This site on a PQQ-binding-like beta-propeller repeat protein from the Bacteroidota/Chlorobiota group posed a mixed chemical problem. Its strands were rich in hydrophobic side chains, while the neighbouring loops combined leucines with polar residues and accessible backbone. A binder had to cover the greasy surface without denying those polar groups a hydrogen-bonding partner. All structures and outcomes described here came from a computational model and remain unverified predictions.

The target, possibly one domain of the full protein: MQVFKNNELERSALVAASGGATGVHKNSVIIDGEKLLICCCNTIFCLNLPNLDLAWKTKADSATCFEIFEYRDSYIVHGELEITRINKSGELLWQKSGADIFTTPEGTDTFEITDKYILATDWENREYKFDFDGNLIE

The starting binder, a nanobody: QVQLQESGGGLVQAGGSLRLSCAASGSIFIKDLGGWYRQAPGKQRELVAVIFGDSPIKADSVKGRFTISRDNAKNTVYLQMDSLRPEDTAVYYCNAVKFLEELEQYWGQGTQVTVSS

Backbone model:
């Protein structure tokens, strides 16, 4: 039996298993009609159902995409470094950074989409309120 | 050769339960995306449930009745099917997707589930 190189196998398994470096996120996969959208590493994958053919993929963060949400005729991505809005064809509409990464040591309740704005919390517990055009409003 | 092996299908009366298992052999890892799909006679294949990391998603038609889970140590994905209905009669297929530079996906051969009234 061939023994895998520990470091290479461990790194490959970690990358392949990683839905994000901070662990479990509730919305790392969603269904939108005949599409399955998946946050994997720094990329959003959109697969056609039921055959799982790739429709598109989009790099939506420089580090990690944590969650994806459907919003109107678009998607909003909660990333480690960026908040990103993409259209249903995977094209970037806008992308915005904060002063730090968009998670906390607890990793919970750091991102919410309301009817009027996007709420985000960074590592230093700074709160951001973005409108849906990506403008900081608080 | 790397294969996905479904097991646990069979004949069951309405209201009953079955547990499907999908075990990977060889070097396939069902670590990223695993799932169950079904195809009834005369219909197109449809999604039943998928699991990505610890995040399960189920089709609306099976919410509350089916539970997808996995055991990484056994490299196995499960579908617990409760409160079975005749409409659940189908061939059930397991799928695994690896997210590398290119997507690689693997399908099982299918297991028959028949729910009698």

Residues are numbered sequentially along each chain, not by an antibody scheme. Initially, the nanobody's CDR2 lay against target residues 25–31, its CDR3 reached target F45, L54 and K57, and its framework covered target P50 and L52. Each variant was built from and compared with the parent sequence, meaning the best design up to that point.

## V50F

The V50F variant was predicted to bind the target less avidly than the parent sequence. In CDR2, the valine had only grazed target L36, whereas phenylalanine packed against both L36 and L52. The pose shifted, however, and despite gains elsewhere, framework R45 and L47 lost their packing on target P50, I31 and L49. The ring may have made room for itself at the framework's expense, so the valine stayed.

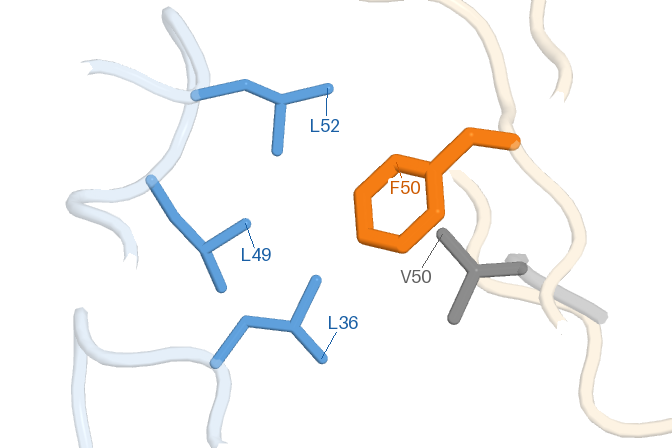
V50F near target L36, L49 and L52, with the old side chain gray, the new one orange and target residues blue. Throughout, dashed lines are the polar contacts of just the one model drawn; the description keeps to bonds found in a majority of the models.

## I57M and L103F

The predicted effect of I57M with L103F on affinity was detrimental, and neither was kept. Methionine in CDR2 covered target V29, I30 and I31 just as isoleucine had. In CDR3, phenylalanine gave up the leucine's contacts with target F45 and L54 for one with L47. That was the more visible change, but the pairing left the blame unassigned.

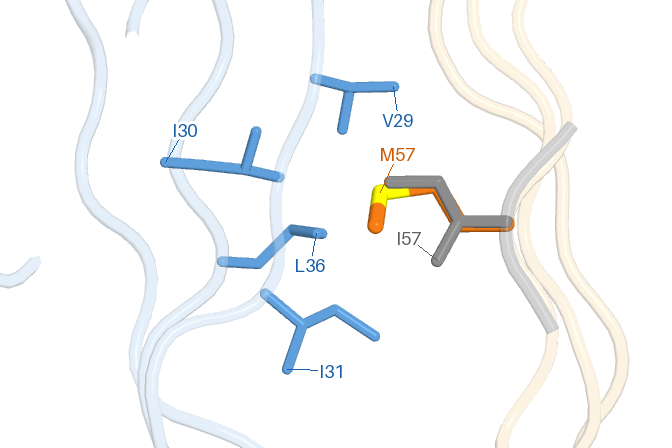
I57M beside target V29, I30, I31 and L36.

## F52S

The F52S variant's affinity was estimated to be close to that of the parent sequence. The CDR2 phenylalanine had spread across target S28, V29, I38, C39 and C40, while serine reached only V29. The contacts did not explain why losing so much packing cost so little, a warning against equating a broad footprint with an essential residue. The parent was retained.

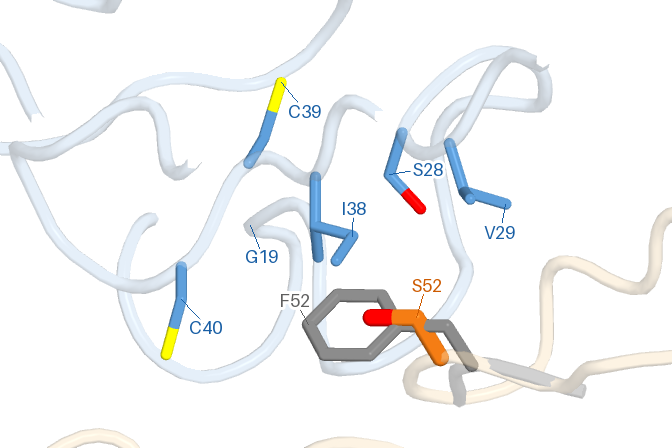
F52S among target S28, V29, I38, C39 and C40.

## L33V and D54Q

The variant combining L33V and D54Q looked, in the model, like a worse binder than the parent sequence. Shortening the CDR1 leucine left it barely reaching target I38, on which it had packed. Glutamine in CDR2 brushed target T22 and G23, where aspartate had made no steady contact. Thinner hydrophobic packing was a plausible cause, though it was not isolated, and both substitutions were dropped.

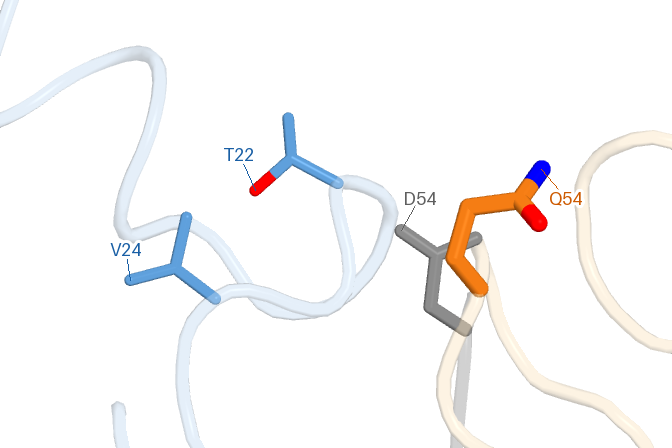
D54Q near target T22 and V24.

## V50K and I57Y

With V50K and I57Y, predicted affinity probably sank far below that of the parent sequence. The model could not place this variant reliably, so its contacts were unknown. Lysine introduced a charge where valine had approached target L36, and tyrosine put a rigid ring where isoleucine had fitted against target V29, I30 and I31. Either might have disrupted the fit, and neither was kept.

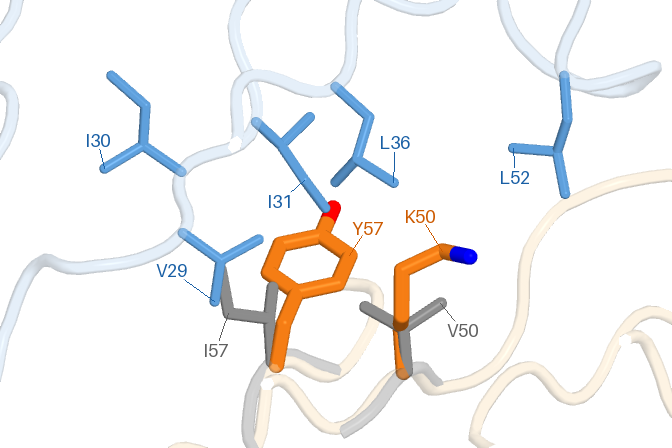
V50K and I57Y laid onto the earlier design's pose, near target V29, I30, I31, L36 and L52.

## F99L and L103V

The variant carrying F99L and L103V was expected to bind about as well as the parent sequence. Both CDR3 side chains shrank without losing partners: L99 still packed on target I38, C40 and F45, and V103 kept target F45 and L54 while adding L47. Framework contacts were reshuffled, with gains and losses. This patch apparently accepted smaller aliphatic groups, but the parent stood.

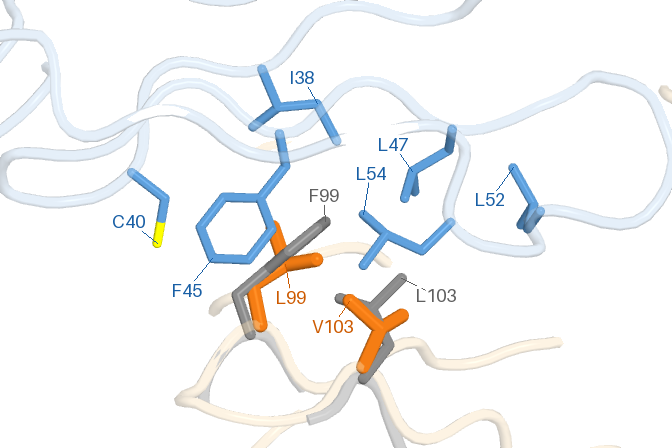
F99L and L103V, with the old binder laid onto the new pose, against target I38, C40, F45, L47 and L54.

## D32E and L103F

No effect on affinity was expected from D32E with L103F. Neither acid at CDR1 position 32 made steady contact, and F103 held target L54 but lost F45. As the pose shifted, binder L33 and V97 gained packing on target L52, while binder S55 lost its hydrogen bond to the target H25 backbone. Such changes may have offset one another, and the parent was unchanged.

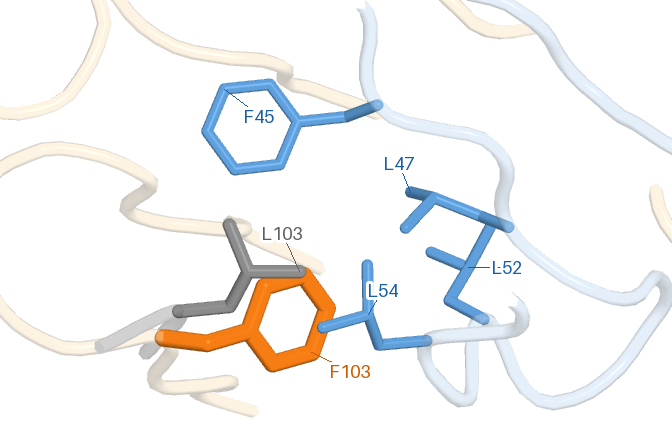
L103F near target F45, L47, L52 and L54.

## E101D and Q105Y

The affinity of the variant with E101D and Q105Y was estimated to be near that of the parent sequence. In a shifted pose, CDR3 position 101 lost its backbone hydrogen bond to target K57. Glutamine 105 had bonded to the backbone of target N51 and L52; tyrosine kept only the L52 bond but also packed on that leucine. This looked like an even exchange of polar for nonpolar contact, and it was not adopted.

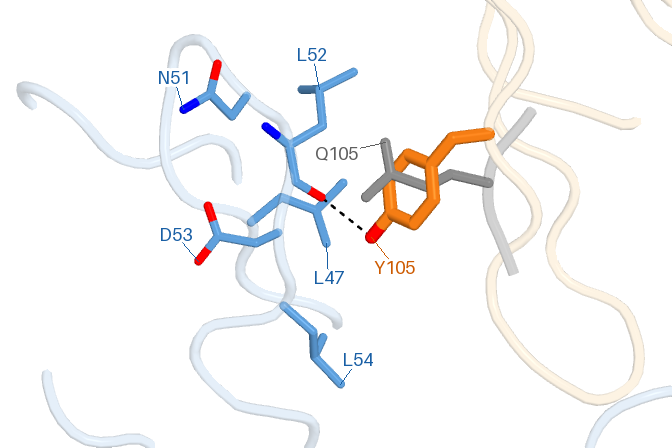
Q105Y beside target N51, L52, D53 and L54.

## D54T and L100G

The variant with D54T and L100G looked like a better binder than the parent sequence in the prediction, and became the new parent. Unlike aspartate, threonine lightly touched target A21, T22 and G23, and nearby binder F52 gained packing on target G20. CDR3 position 100 made no steady contact before or after. Removing a charge may have let CDR2 approach the target loop, or glycine may have relaxed CDR3; the two could not be separated.

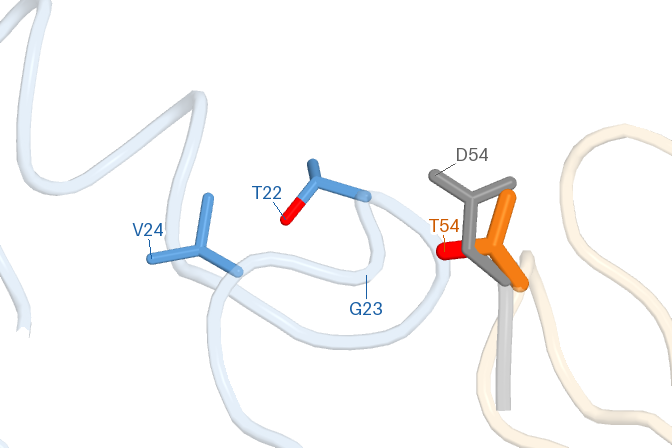
D54T beside target T22, G23 and V24.

## E101D

With E101D alone, predicted affinity probably stayed level with the parent sequence. Glutamate had only skimmed target K57 in this parent, whereas the aspartate residue bonded to it through its backbone. Meanwhile, framework R45 lost a hydrogen bond to target N51. With no apparent net gain, glutamate remained.

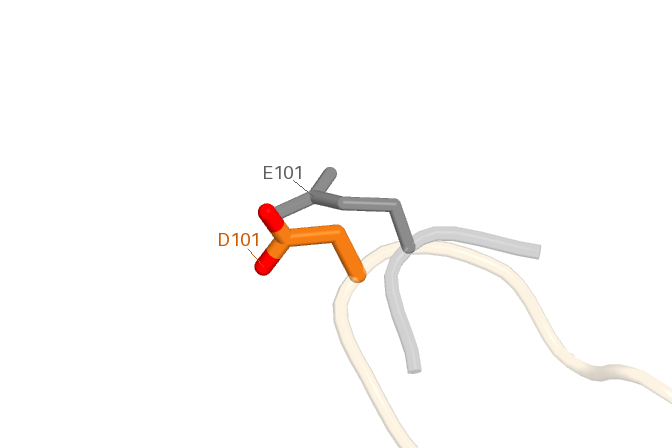
E101D, with no target residue close enough to be drawn.

## T54S and L103W

The variant bearing T54S and L103W was predicted to bind less avidly than the parent sequence. Serine turned threonine's light touch into hydrogen bonds with the backbone of target A21 and T22. Tryptophan left target F45 and spread over L47, L52, D53 and L54, while binder N95 and W107 lost their packing on target L52. The indole may have displaced useful neighbours, although serine could not be cleared. Both were discarded.

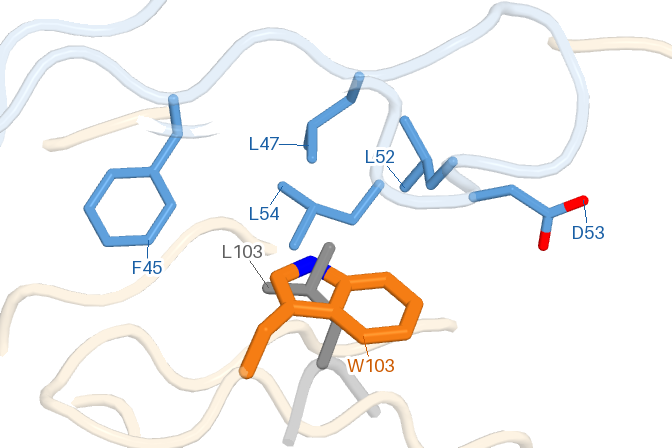
L103W among target F45, L47, L52, D53 and L54.

## K31M and L103V

The computed effect of K31M with L103V on affinity was beneficial, and both were carried forward. The CDR1 lysine had grazed target A21, and methionine made no steady contact. Valine preserved the leucine's packing on target F45 and L54, while binder F99 gained target L47 and the binder E101 backbone bonded to target K57. A compact side chain may have helped CDR3 settle, but L103V had been neutral alongside F99L, so it could not take sole credit.

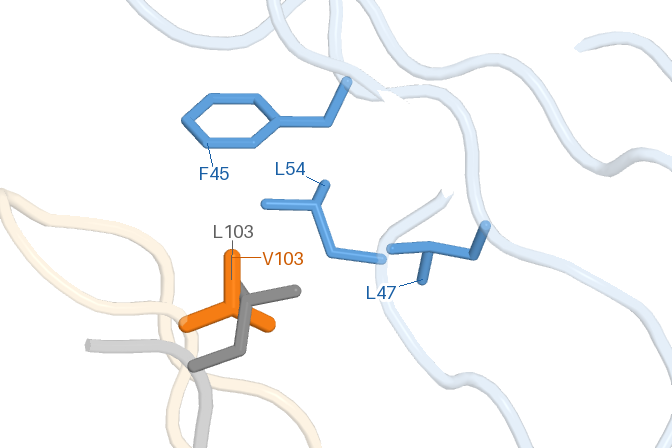
L103V against target F45, L47 and L54.

## L33W and V97Y

The affinity of the variant with L33W and V97Y was estimated to be far lower than that of the parent sequence. Tryptophan lost the leucine's light contacts with target L36, I38 and L47. Tyrosine in CDR3, replacing a valine that just reached target L52, packed on target L47 and L52 and bonded to the L52 backbone. But the pose moved, and binder L47, I57 and N95 each lost packing. The added bulk probably pushed the surfaces out of register, and the pair was rejected.

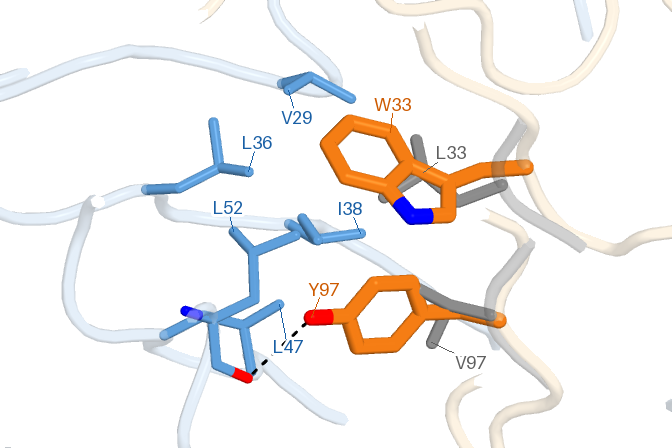
L33W and V97Y, with the old binder laid onto the new pose, near target L36, I38, L47 and L52.

## I57R

The I57R variant looked like a better binder than the parent sequence in the model, and replaced it. Isoleucine had offered only packing, on target V29, I30 and I31. Arginine kept V29 and I31, added K26, and hydrogen-bonded to target N27 and the backbone of K26 and V29. Binder F52 also gained target T22 and G23, and binder T54 formed a backbone-to-backbone bond with G23. Arginine seemed suited to this boundary between strand and loop, with an aliphatic stem for the hydrophobic residues and a guanidinium tip for the polar groups.

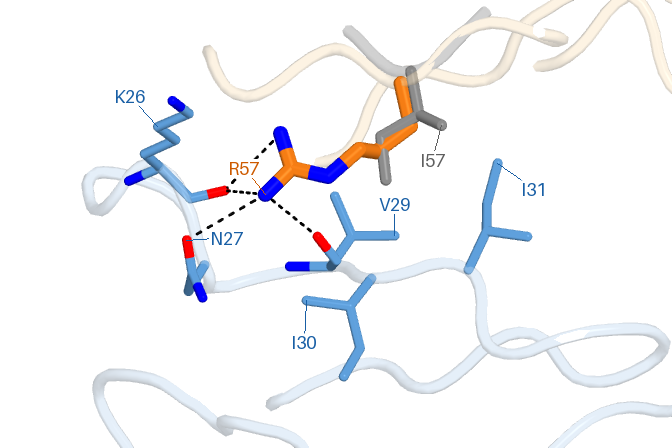
I57R against target K26, N27, V29, I30 and I31.

## I30D

With I30D, predicted affinity probably fell below that of the parent sequence. Neither residue at this CDR1 position touched the target steadily. Yet binder F52 moved its contacts from target T22 and G23 to G20 and A21, and binder T54 lost its backbone-to-backbone bond with G23. The effect was presumably indirect, perhaps through the way CDR1 supported CDR2. Isoleucine was retained.

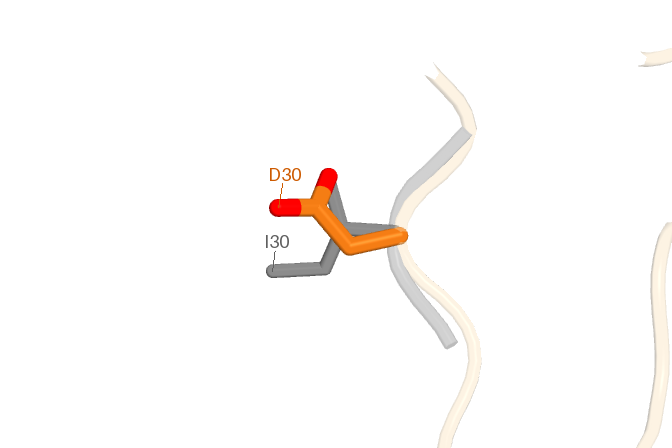
I30D, with no target residue near enough to be shown.

## T54R

The T54R variant was expected to bind less avidly than the parent sequence. Threonine had been hydrogen-bonded to the backbone of target G23, whereas arginine merely brushed A21, T22 and G23. Binder F52 again traded target T22 and G23 for G20 and A21, and binder R57 lost its packing on target K26. The long, charged side chain seemed a poor match for such a close backbone approach, so threonine stayed.

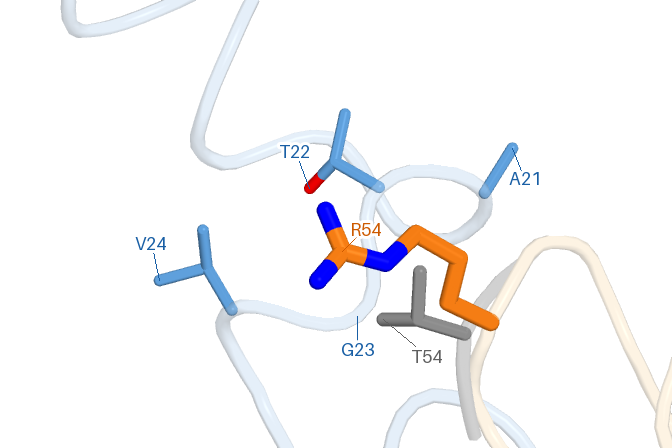
T54R beside target A21, T22, G23 and V24.

## E101D in the R57 background

Here too, E101D was expected to leave affinity unchanged. Both glutamate and aspartate bonded to target K57 through their own backbone, which plausibly made side-chain length unimportant. The parent was kept.

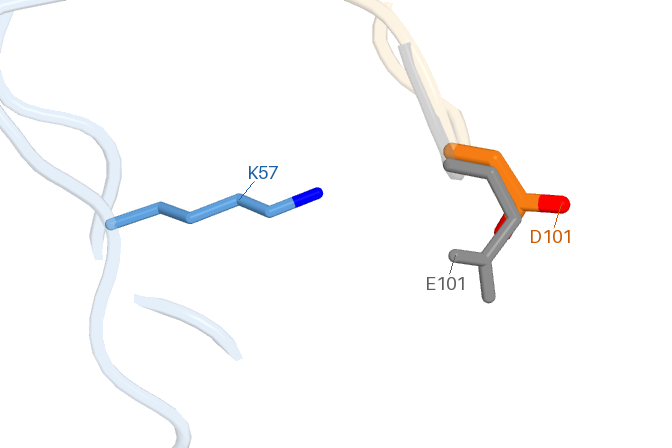
E101D near target K57.

## G53R and F99L

The affinity of the variant with G53R and F99L was estimated to be far lower than that of the parent sequence, and it was discarded. Glycine in CDR2 had lain lightly against target G23; arginine instead grazed C40, and binder F52 and T54 lost packing and backbone pairing at target T22 and G23. L99 kept target I38, C40 and F45 but lost L47. Because F99L had been tolerated earlier, suspicion fell on G53R, though the background differed and neither was tested alone.

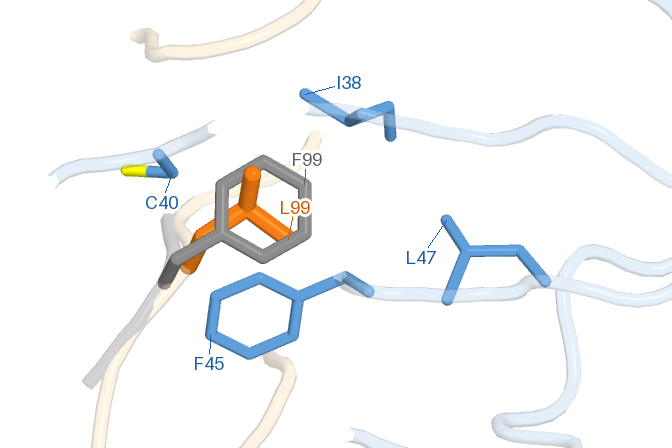
F99L against target I38, C40, F45 and L47.

## What the target asked of a binder

The best design was the I57R variant, carrying K31M, D54T, I57R, L100G and L103V relative to the start. Its interface was modelled with confidence, and it was predicted to bind far better than the starting nanobody.

Its sequence: QVQLQESGGGLVQAGGSLRLSCAASGSIFIMDLGGWYRQAPGKQRELVAVIFGTSPRKADSVKGRFTISRDNAKNTVYLQMDSLRPEDTAVYYCNAVKFGEEVEQYWGQGTQVTVSS

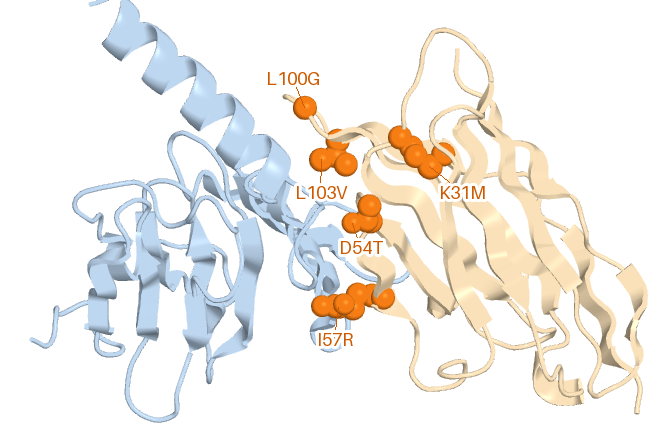
The final complex, with the target pale blue, the binder pale orange and side chains that differ from the start as orange spheres.

The predictions favored a close fit between CDR2 and target residues 22–31. The clearest preference was for arginine at binder position 57, combining packing with hydrogen bonds. Beside it, the best design had G53 and T54 approaching target G23, and S55 bonding to the target H25 backbone. Binder F52 covered much surface, although serine had been tolerated there early on.

Over the hydrophobic patch, the predictions favored moderate side chains: binder L33 on target I38, V50 on L36, a phenylalanine at 99 on I38, C40, F45 and L47, and a compact aliphatic residue at 103 on F45 and L54. Binder Y37, R45, N95, Q105 and W107 enclosed target P50 to L52, while position 101 accepted either acid.

They argued against phenylalanine at binder position 50, arginine at 54 and aspartate at 30, and, from paired substitutions only, against lysine at 50, arginine at 53 and large aromatics at 33, 57, 97 and 103. Added bulk often made new contacts locally while costing others nearby, so the model favored substitutions that enriched the interface without unseating it.